The surface this binder covers, on a DUF3291 domain-containing protein from Roseibium sp. RKSG952, has two neighbouring parts: a helical patch rich in phenylalanine, and a stretch where helices meet strands. Loops bearing aspartates border both. The binder, an 81-residue minibinder, lays its N-terminal loop along the strands and rests its first two helices on the patch and nearby loops.

Target sequence: MMDGYHVAQLNVSRPKYDLSDPRFFDFFQYVNRVNAAADRSPGFVWRHIDADAEPGYASVFPYPDVIANLSVWETVADLEDFVFKTVHKRVLVRGGEWFSAKAAGHSVMWRVAKGQLPTFGEAAARLEHLNMHGASEFAFDWDHARQMNANRQVI

Starting binder: QFHFSYKMKMRILKRIRKKLRNTDDIKLIVKLFRHLIAIYRMLDEESETASKKRKKQLKENKKIIKKLFKLVIKKLKEHYS

All structures and binding effects described here are predicted by computation, and none is measured. Each mutant is made from the current lead and compared with it, beginning with the starting binder. Replacements are always in the binder.

Q: Phe4, in the binder's loop, lies against target Phe27, Phe28, Val31 and Ile67, while Glu45 in helix 2 hydrogen-bonds to target Asn32. What does F4Y+E45Q do?

A: It is expected to reduce affinity. Gln45 keeps the bond, but Tyr4 trades target Phe27 and Val31 for Leu19, and binder His3 loses two hydrogen bonds. A hydroxyl may suit this greasy site poorly, though neither replacement is tested alone.

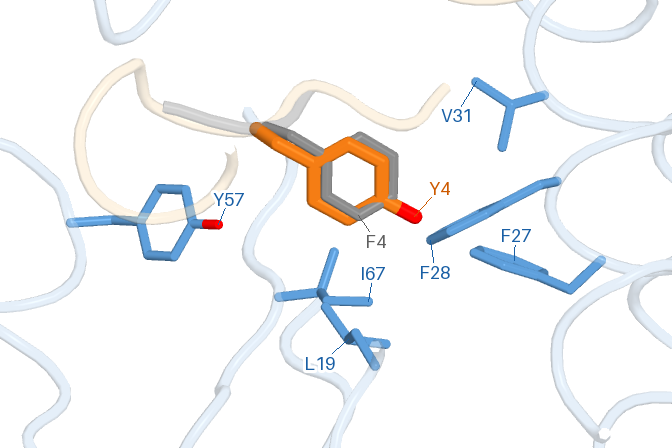
F4Y among target Phe27, Phe28, Val31 and Ile67, with the old side chain gray, the new one orange and target residues blue. These views use one predicted model apiece and draw its polar contacts as dashes; the text counts only contacts that most of the models share.

Q: Binder Gln1 touches target Ala38, Arg47 and Phe82, and the binder's own Ala38, in helix 2, touches target Phe25. How does Q1Y+A38K fare?

A: The modelled interface deteriorates. Tyr1 gains hydrogen bonds to the target backbone at His48 and Leu70 but leaves target Ala38 and Phe82, while Lys38 adds target Phe28 and Gln29. The new bonds may not repay the lost nonpolar packing.

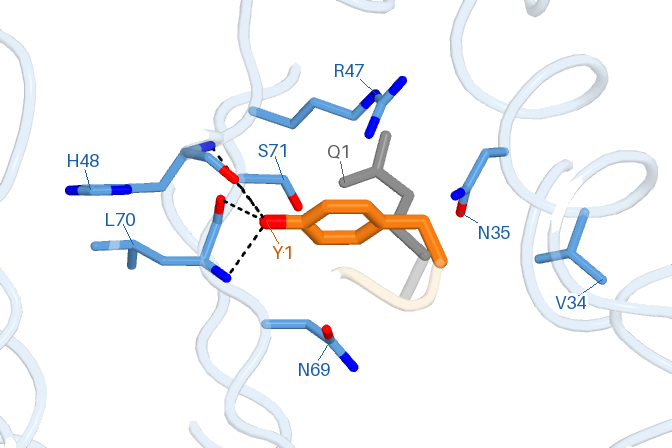
Q1Y near target Asn35, Arg47, His48 and Leu70.

Q: Take those two positions again, with binder Leu32, which rests on target Pro22. What follows from Q1D+L32M+A38F?

A: A large predicted loss follows. The binder cannot be placed reliably, so there are no contacts to interpret. A charge beside target Phe82 or crowding at target Phe25 could be responsible.

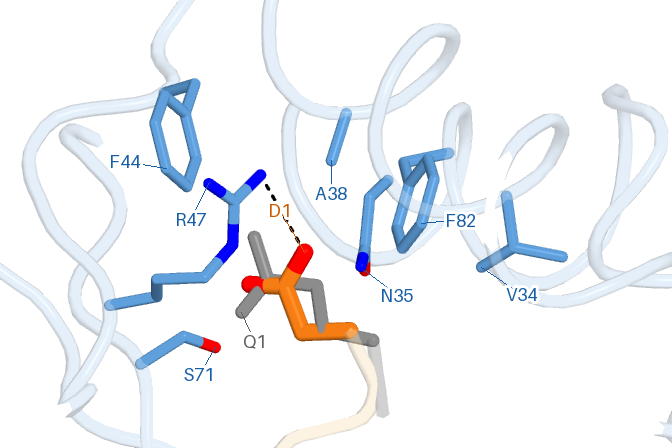
Q1D with target Ala38, Arg47 and Phe82.

Q: Glu46, in binder helix 2, has no lasting contact with the target. What happens with E46Q?

A: This mutant is predicted to bind more tightly and becomes the current lead. Gln46 hydrogen-bonds to target Asn32, and binder Ile39 now meets target Phe28, although binder Arg54 loses its salt bridge to target Asp50. An amide both donates and accepts hydrogen bonds, which may make it a better partner here than a carboxylate.

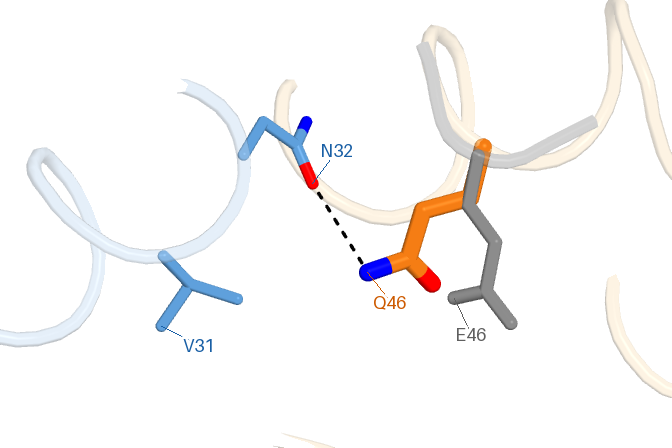
E46Q beside target Val31 and Asn32.

Q: Binder Gln1 still sits against target Ala38, Arg47 and Phe82, and Lys31 in helix 2 leans on target Pro22. What about Q1M+K31A?

A: The pair is expected to enhance affinity, and both replacements are carried forward. Met1 retains the old contacts and adds target Ser71, while Ala31 still reaches the proline. A flexible nonpolar chain plausibly suits the space by target Phe82, but trimming the lysine could also contribute.

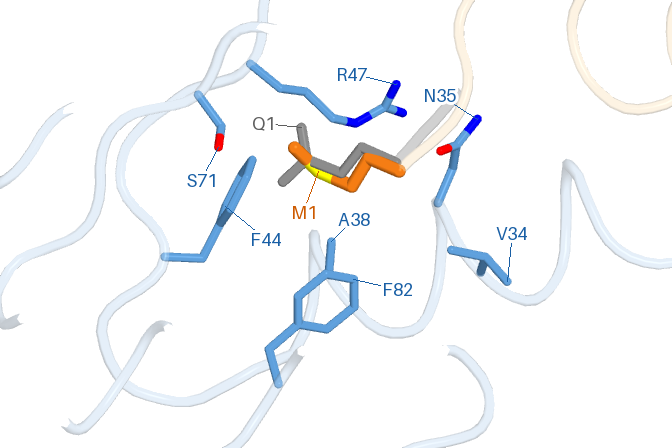
Q1M among target Ala38, Arg47, Ser71 and Phe82.

Q: Binder Phe2 nestles among target Phe27, Val31, Val34 and Val91, and Met8 in helix 1 only grazes the area around target Leu19 and Asp65. How does F2V+M8L compare?

A: Predicted affinity is about the same, so the current lead stays. Val2 gives up target Val34 and Val91 but keeps its backbone hydrogen bonds. Leu8 settles onto target Leu19 and Asp65, and the binder's loop gains bonds to target Tyr57, so gains may offset losses.

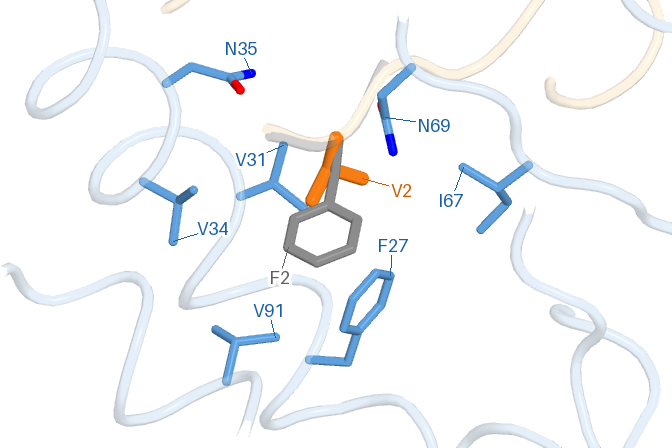
F2V among target Phe27, Val31, Val34 and Val91.

Q: Binder Met8 brushes target Leu19, Tyr57, Asp65, Val66 and Ile67. What does M8W do alone?

A: The binder is predicted to bind far more weakly. Trp8 presses against all of these except Tyr57, yet binder His3 loses its backbone hydrogen bond to target Asn69. The bulky ring may push the loop out of position.

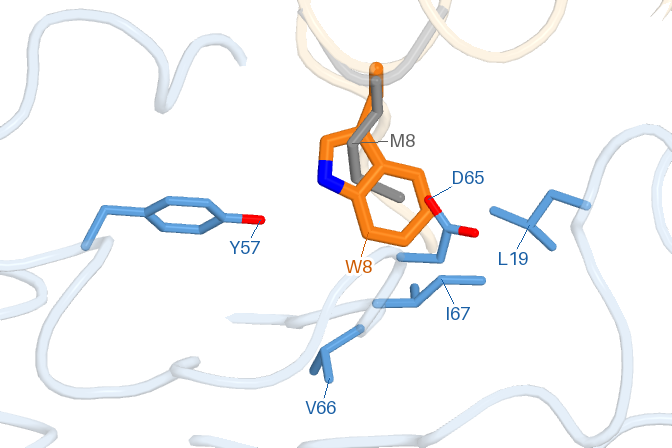
M8W near target Leu19, Asp65, Val66 and Ile67.

Q: Binder His3 hydrogen-bonds to target Ile49, Asp50 and Asn69. In helix 2, Arg34 lies on target Phe25 and Gln46 bonds to target Asn32. Where does H3I+R34Y+Q46H take the design?

A: It brings a predicted loss. Ile3 makes broad contact, including target Tyr57 and Phe120, and Tyr34 stays on target Phe25. However, His46 lacks the bond to target Asn32, and binder Phe2 and Met42 each lose a backbone bond. Those polar losses may outweigh the added packing.

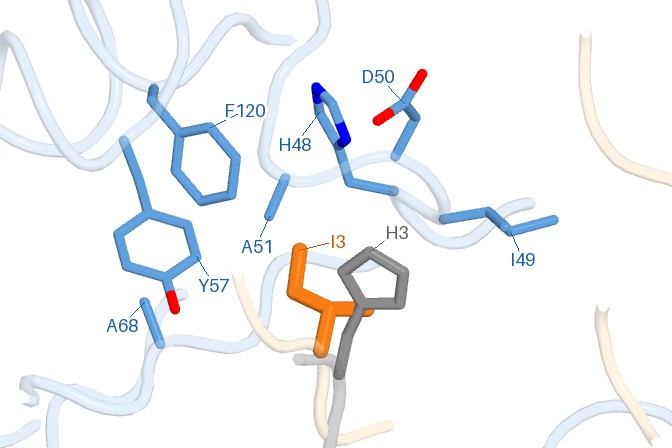
H3I among target His48, Ile49, Tyr57 and Phe120.

Q: Binder Arg34 and Ala38 share target Phe25, and binder Gln46 engages target Asn32. What comes of R34P+A38V+Q46M?

A: The modelled interface deteriorates sharply. Val38 shifts to target Phe28 and Val31, Met46 moves to target Asp50, and binder Leu32 and His35 leave target Pro22. Proline lacks the backbone hydrogen that a helix uses for bonding, so it may distort helix 2, though its effect is not isolated.

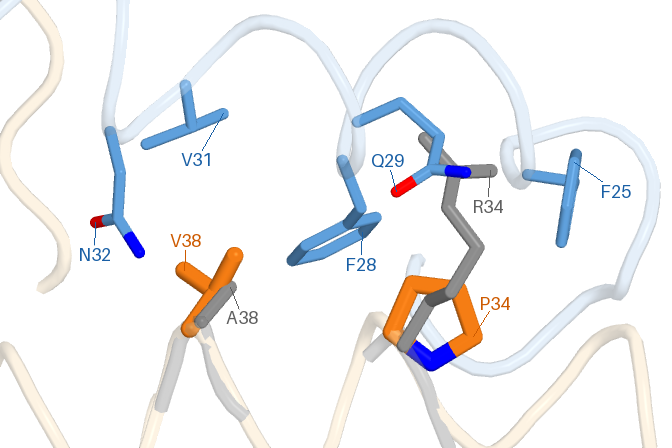
A38V and R34P near target Phe25, Phe28, Gln29 and Val31, with the old binder laid onto the new pose.

Q: In the loop, His3 bonds to the target backbone at Ile49 and Asp50, and Phe4 contacts target Leu19, Phe27, Phe28, Val31 and Ile67. What is the effect of H3N+F4L?

A: Little changes in predicted affinity, and the mutant is set aside. Asn3 bonds to target His48, Tyr57 and Asn69, while Leu4 keeps only target Phe28 and Ile67. A smaller hydrophobic residue seems adequate at position 4 in this pairing.

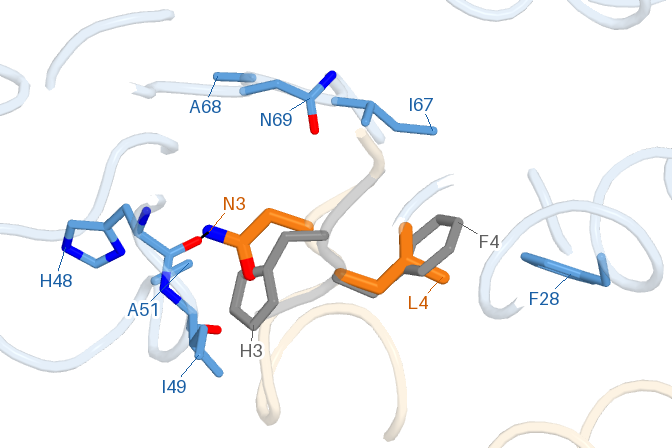
H3N and F4L with target Phe28, His48, Ile67 and Asn69.

Q: Binder His35, in helix 2, sits among target Ser20, Pro22, Phe24 and Phe28 and bonds to the backbone of target Leu19, a residue that binder Met8 skims. What about M8S+H35D?

A: This pair is expected to reduce affinity greatly, and no trustworthy bound arrangement emerges. Burying a carboxylate in an aromatic patch is probably costly, although shrinking Met8 may matter too.

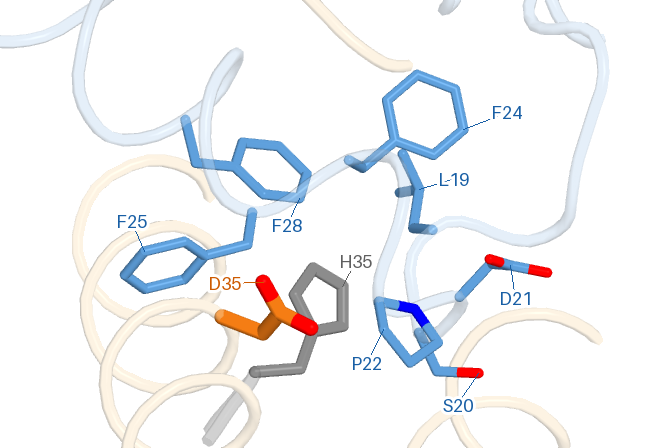
H35D with target Leu19, Pro22, Phe24 and Phe28.

Q: Ile12 in binder helix 1 covers target Leu19 and Ser20, binder Ala31 meets target Pro22, and binder Glu45 bonds to target Asn32. How does I12V+A31W+E45Q turn out?

A: The predicted loss is large. All three positions keep their partners, so the contacts do not explain it. E45Q also appeared in an earlier unfavorable mutant, but in neither case was it alone.

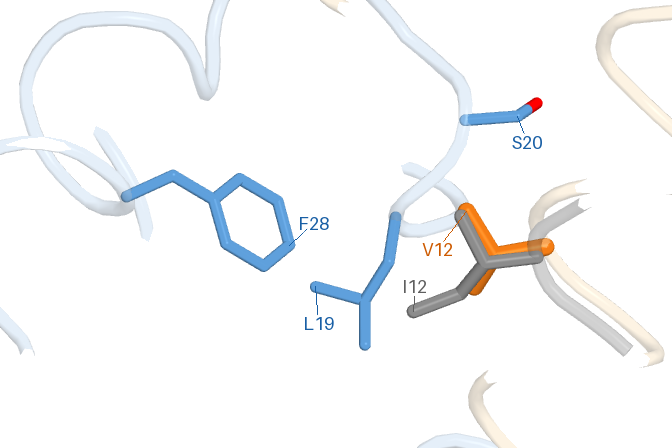
I12V beside target Leu19, Ser20 and Phe28.

Q: Ser5, in the binder's loop, hydrogen-bonds to target Asp52. What does an added methyl group do in S5T?

A: Predicted binding stays roughly level, and the current lead stands. Thr5 exchanges that bond for contact with target Tyr57. The loop gains a backbone bond to that tyrosine and loses two to target Asn69, apparently an even trade.

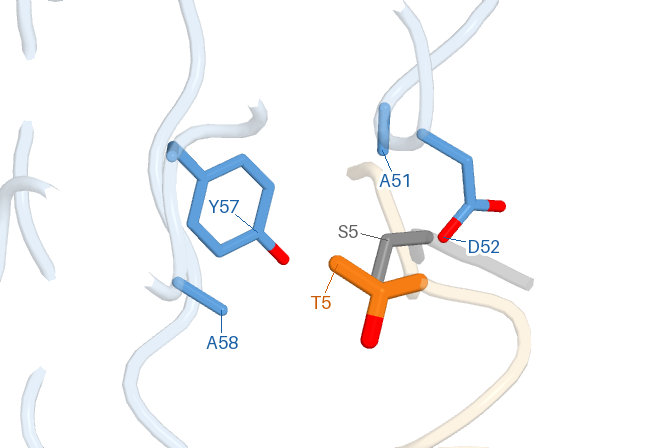
S5T near target Ala51, Asp52 and Tyr57.

Q: Binder Phe4 fills the hydrophobic site around target Phe28, while Arg41 in helix 2 only just reaches target Asn32. What results from F4L+R41K?

A: There is no clear predicted gain or loss, and neither replacement is kept. Leu4 again touches only target Phe28 and Ile67, and Lys41 remains peripheral. This supports the idea that position 4 need not be aromatic.

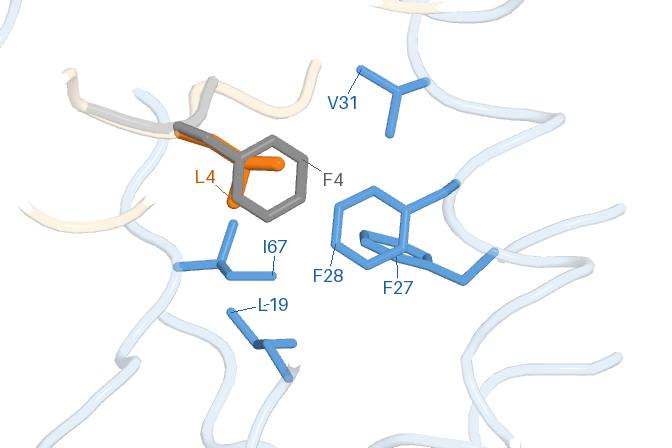
F4L among target Phe27, Phe28, Val31 and Ile67.

Q: Binder His35 combines packing around target Pro22 and Phe24 with a bond to target Leu19. How does H35Y perform?

A: It is predicted to bind about as tightly, so histidine stays. Tyr35 preserves the bond and adds target Asp21 and Phe25. The site appears to have room for a larger ring without rewarding it.

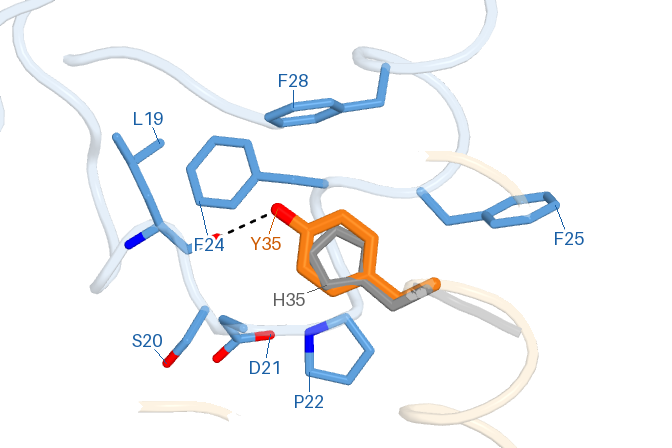
H35Y among target Leu19, Asp21, Pro22, Phe24 and Phe25.

Q: Binder Leu32 and Ala38 touch target Pro22 and Phe25 respectively, and Lys53 in helix 3 has no regular partner. What does L32V+A38M+K53R bring?

A: Expected affinity is essentially unchanged, leaving the current lead in place. Val32 keeps the proline, Met38 spreads over target Phe25, Phe28 and Gln29, and Arg53 grazes target Ala51 and Asp52. Position 38 can apparently accept a longer, flexible nonpolar chain.

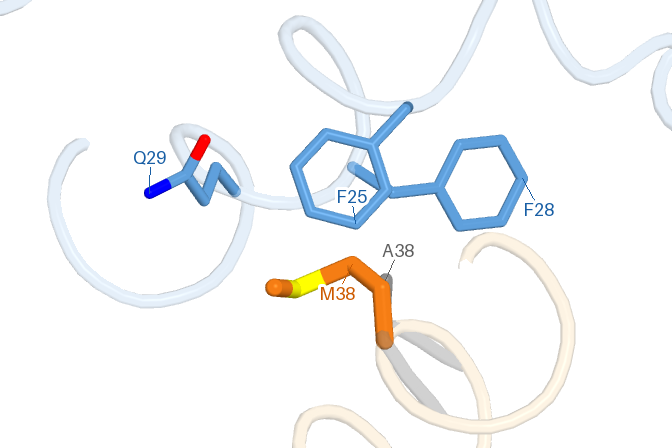
A38M beside target Phe25, Phe28 and Gln29.

Q: Met42, in binder helix 2, lies across target Phe28 and Val31 and makes a backbone bond to target Asn32. What happens with M42H?

A: The mutant is predicted to bind more weakly. His42 adds a hydrogen bond to target Asn32 but leaves target Phe28. Binder Gln46 loses its own bond to that asparagine, and the loop loses two to target Asn69. The polar ring may be competing with Gln46 while uncovering greasy surface.

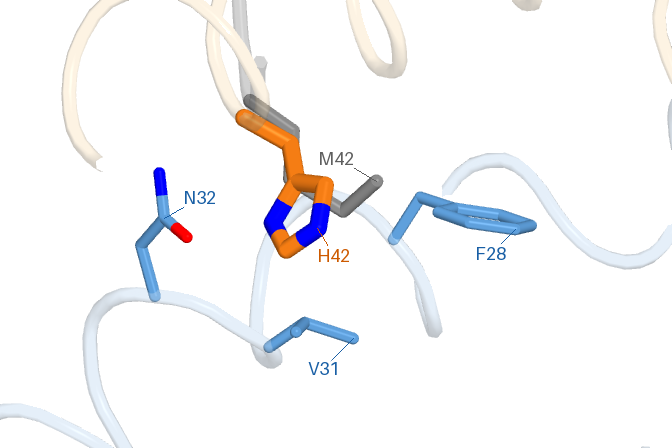
M42H beside target Phe28, Val31 and Asn32.

Q: Binder Phe4 and Met42 both contact target Phe28 and Val31, and binder Ala38 meets target Phe25. How does F4Y+A38E+M42V fare?

A: The result is a large predicted loss. Tyr4 keeps all of phenylalanine's partners this time, Glu38 lies against target Phe25, Phe28 and Gln29, and Val42 retains only its backbone bond. Lost packing and polar groups on nonpolar surface are plausible causes that cannot be separated here.

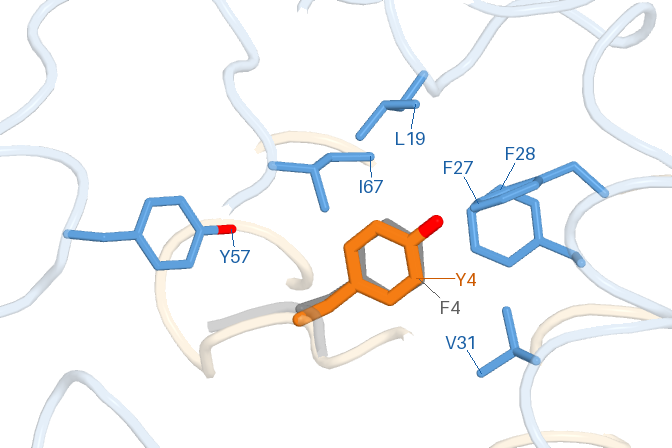
F4Y among target Leu19, Phe27, Phe28, Val31 and Ile67.

Q: Binder His3 bonds to target Ile49, Asp50 and Asn69, binder Ser5 to target Asp52, and binder His35 to target Leu19 from within the aromatic patch. What does H3N+S5T+H35L do?

A: The modelled interface improves, and this mutant becomes the current lead. Asn3 bonds to target His48 and Tyr57, and Thr5 rests on target Ala51 and Tyr57. Leu35 gives up the hydrogen bond but keeps histidine's packing partners and adds target Phe25. H3N and S5T each appeared in a neutral mutant, which hints that nonpolar leucine suits the patch, but the two loop replacements may also cooperate.

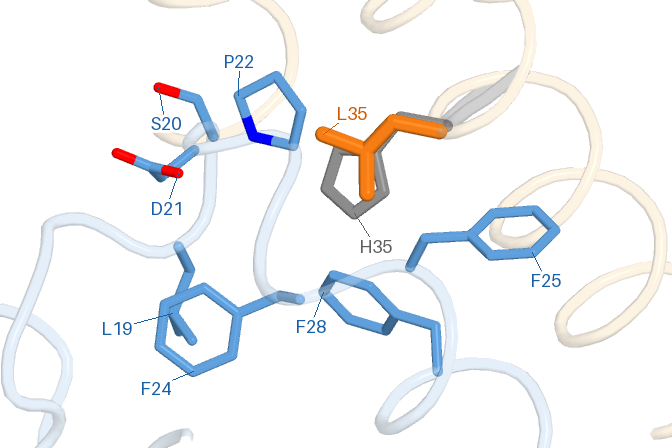
H35L among target Ser20, Pro22, Phe24, Phe25 and Phe28.

The best design overall carries Q1M+H3N+S5T+K31A+H35L+E46Q. It shows a large predicted gain over the starting binder, and its interface is modelled with confidence.

Final binder: MFNFTYKMKMRILKRIRKKLRNTDDIKLIVALFRLLIAIYRMLDEQSETASKKRKKQLKENKKIIKKLFKLVIKKLKEHYS

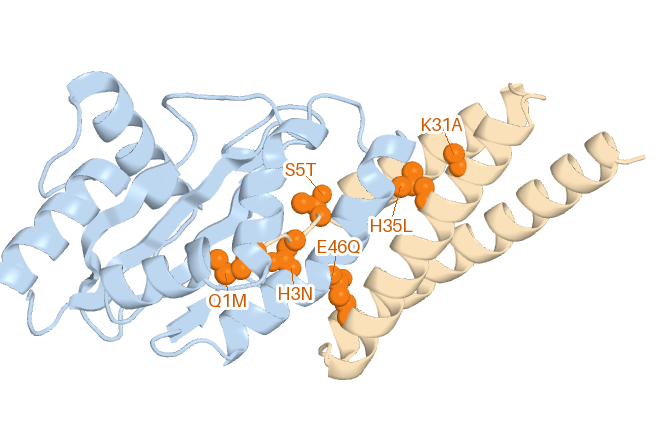
The whole final complex, with the target pale blue, the binder pale orange and the side chains that differ from the start as orange spheres.

What does this target want from a binder? Along the strands, the predictions favor a loop that combines backbone hydrogen bonds with nonpolar side chains: methionine at binder position 1 by target Phe82, and hydrophobic residues at 2 and 4 around target Phe27, Val31 and Ile67. Phenylalanine serves at both, though valine at 2 and leucine at 4 are tolerated in the combinations tried. Binder Asn3 and Thr5 tie the loop to target His48 and Tyr57.

On the aromatic patch, the predictions favor an uncharged residue at binder position 35, with leucine in the best design, alanine or methionine at 38, and methionine at 42. Polar groups belong at the rim, where binder Glu45 and Gln46 bond to target Asn32, and binder Arg11, Arg15 and Lys19, never varied here, form salt bridges with target Asp65 or Asp18.

The clearest things to avoid are tryptophan at binder position 8 and histidine at 42, each a predicted loss alone. Combined replacements also cast doubt on charges at 1, 35 and 38, tyrosine at 1 and 4, and proline within helix 2. Across these predictions, extra contacts do not ensure a gain, and matching each side chain's size and polarity to its site appears to matter more.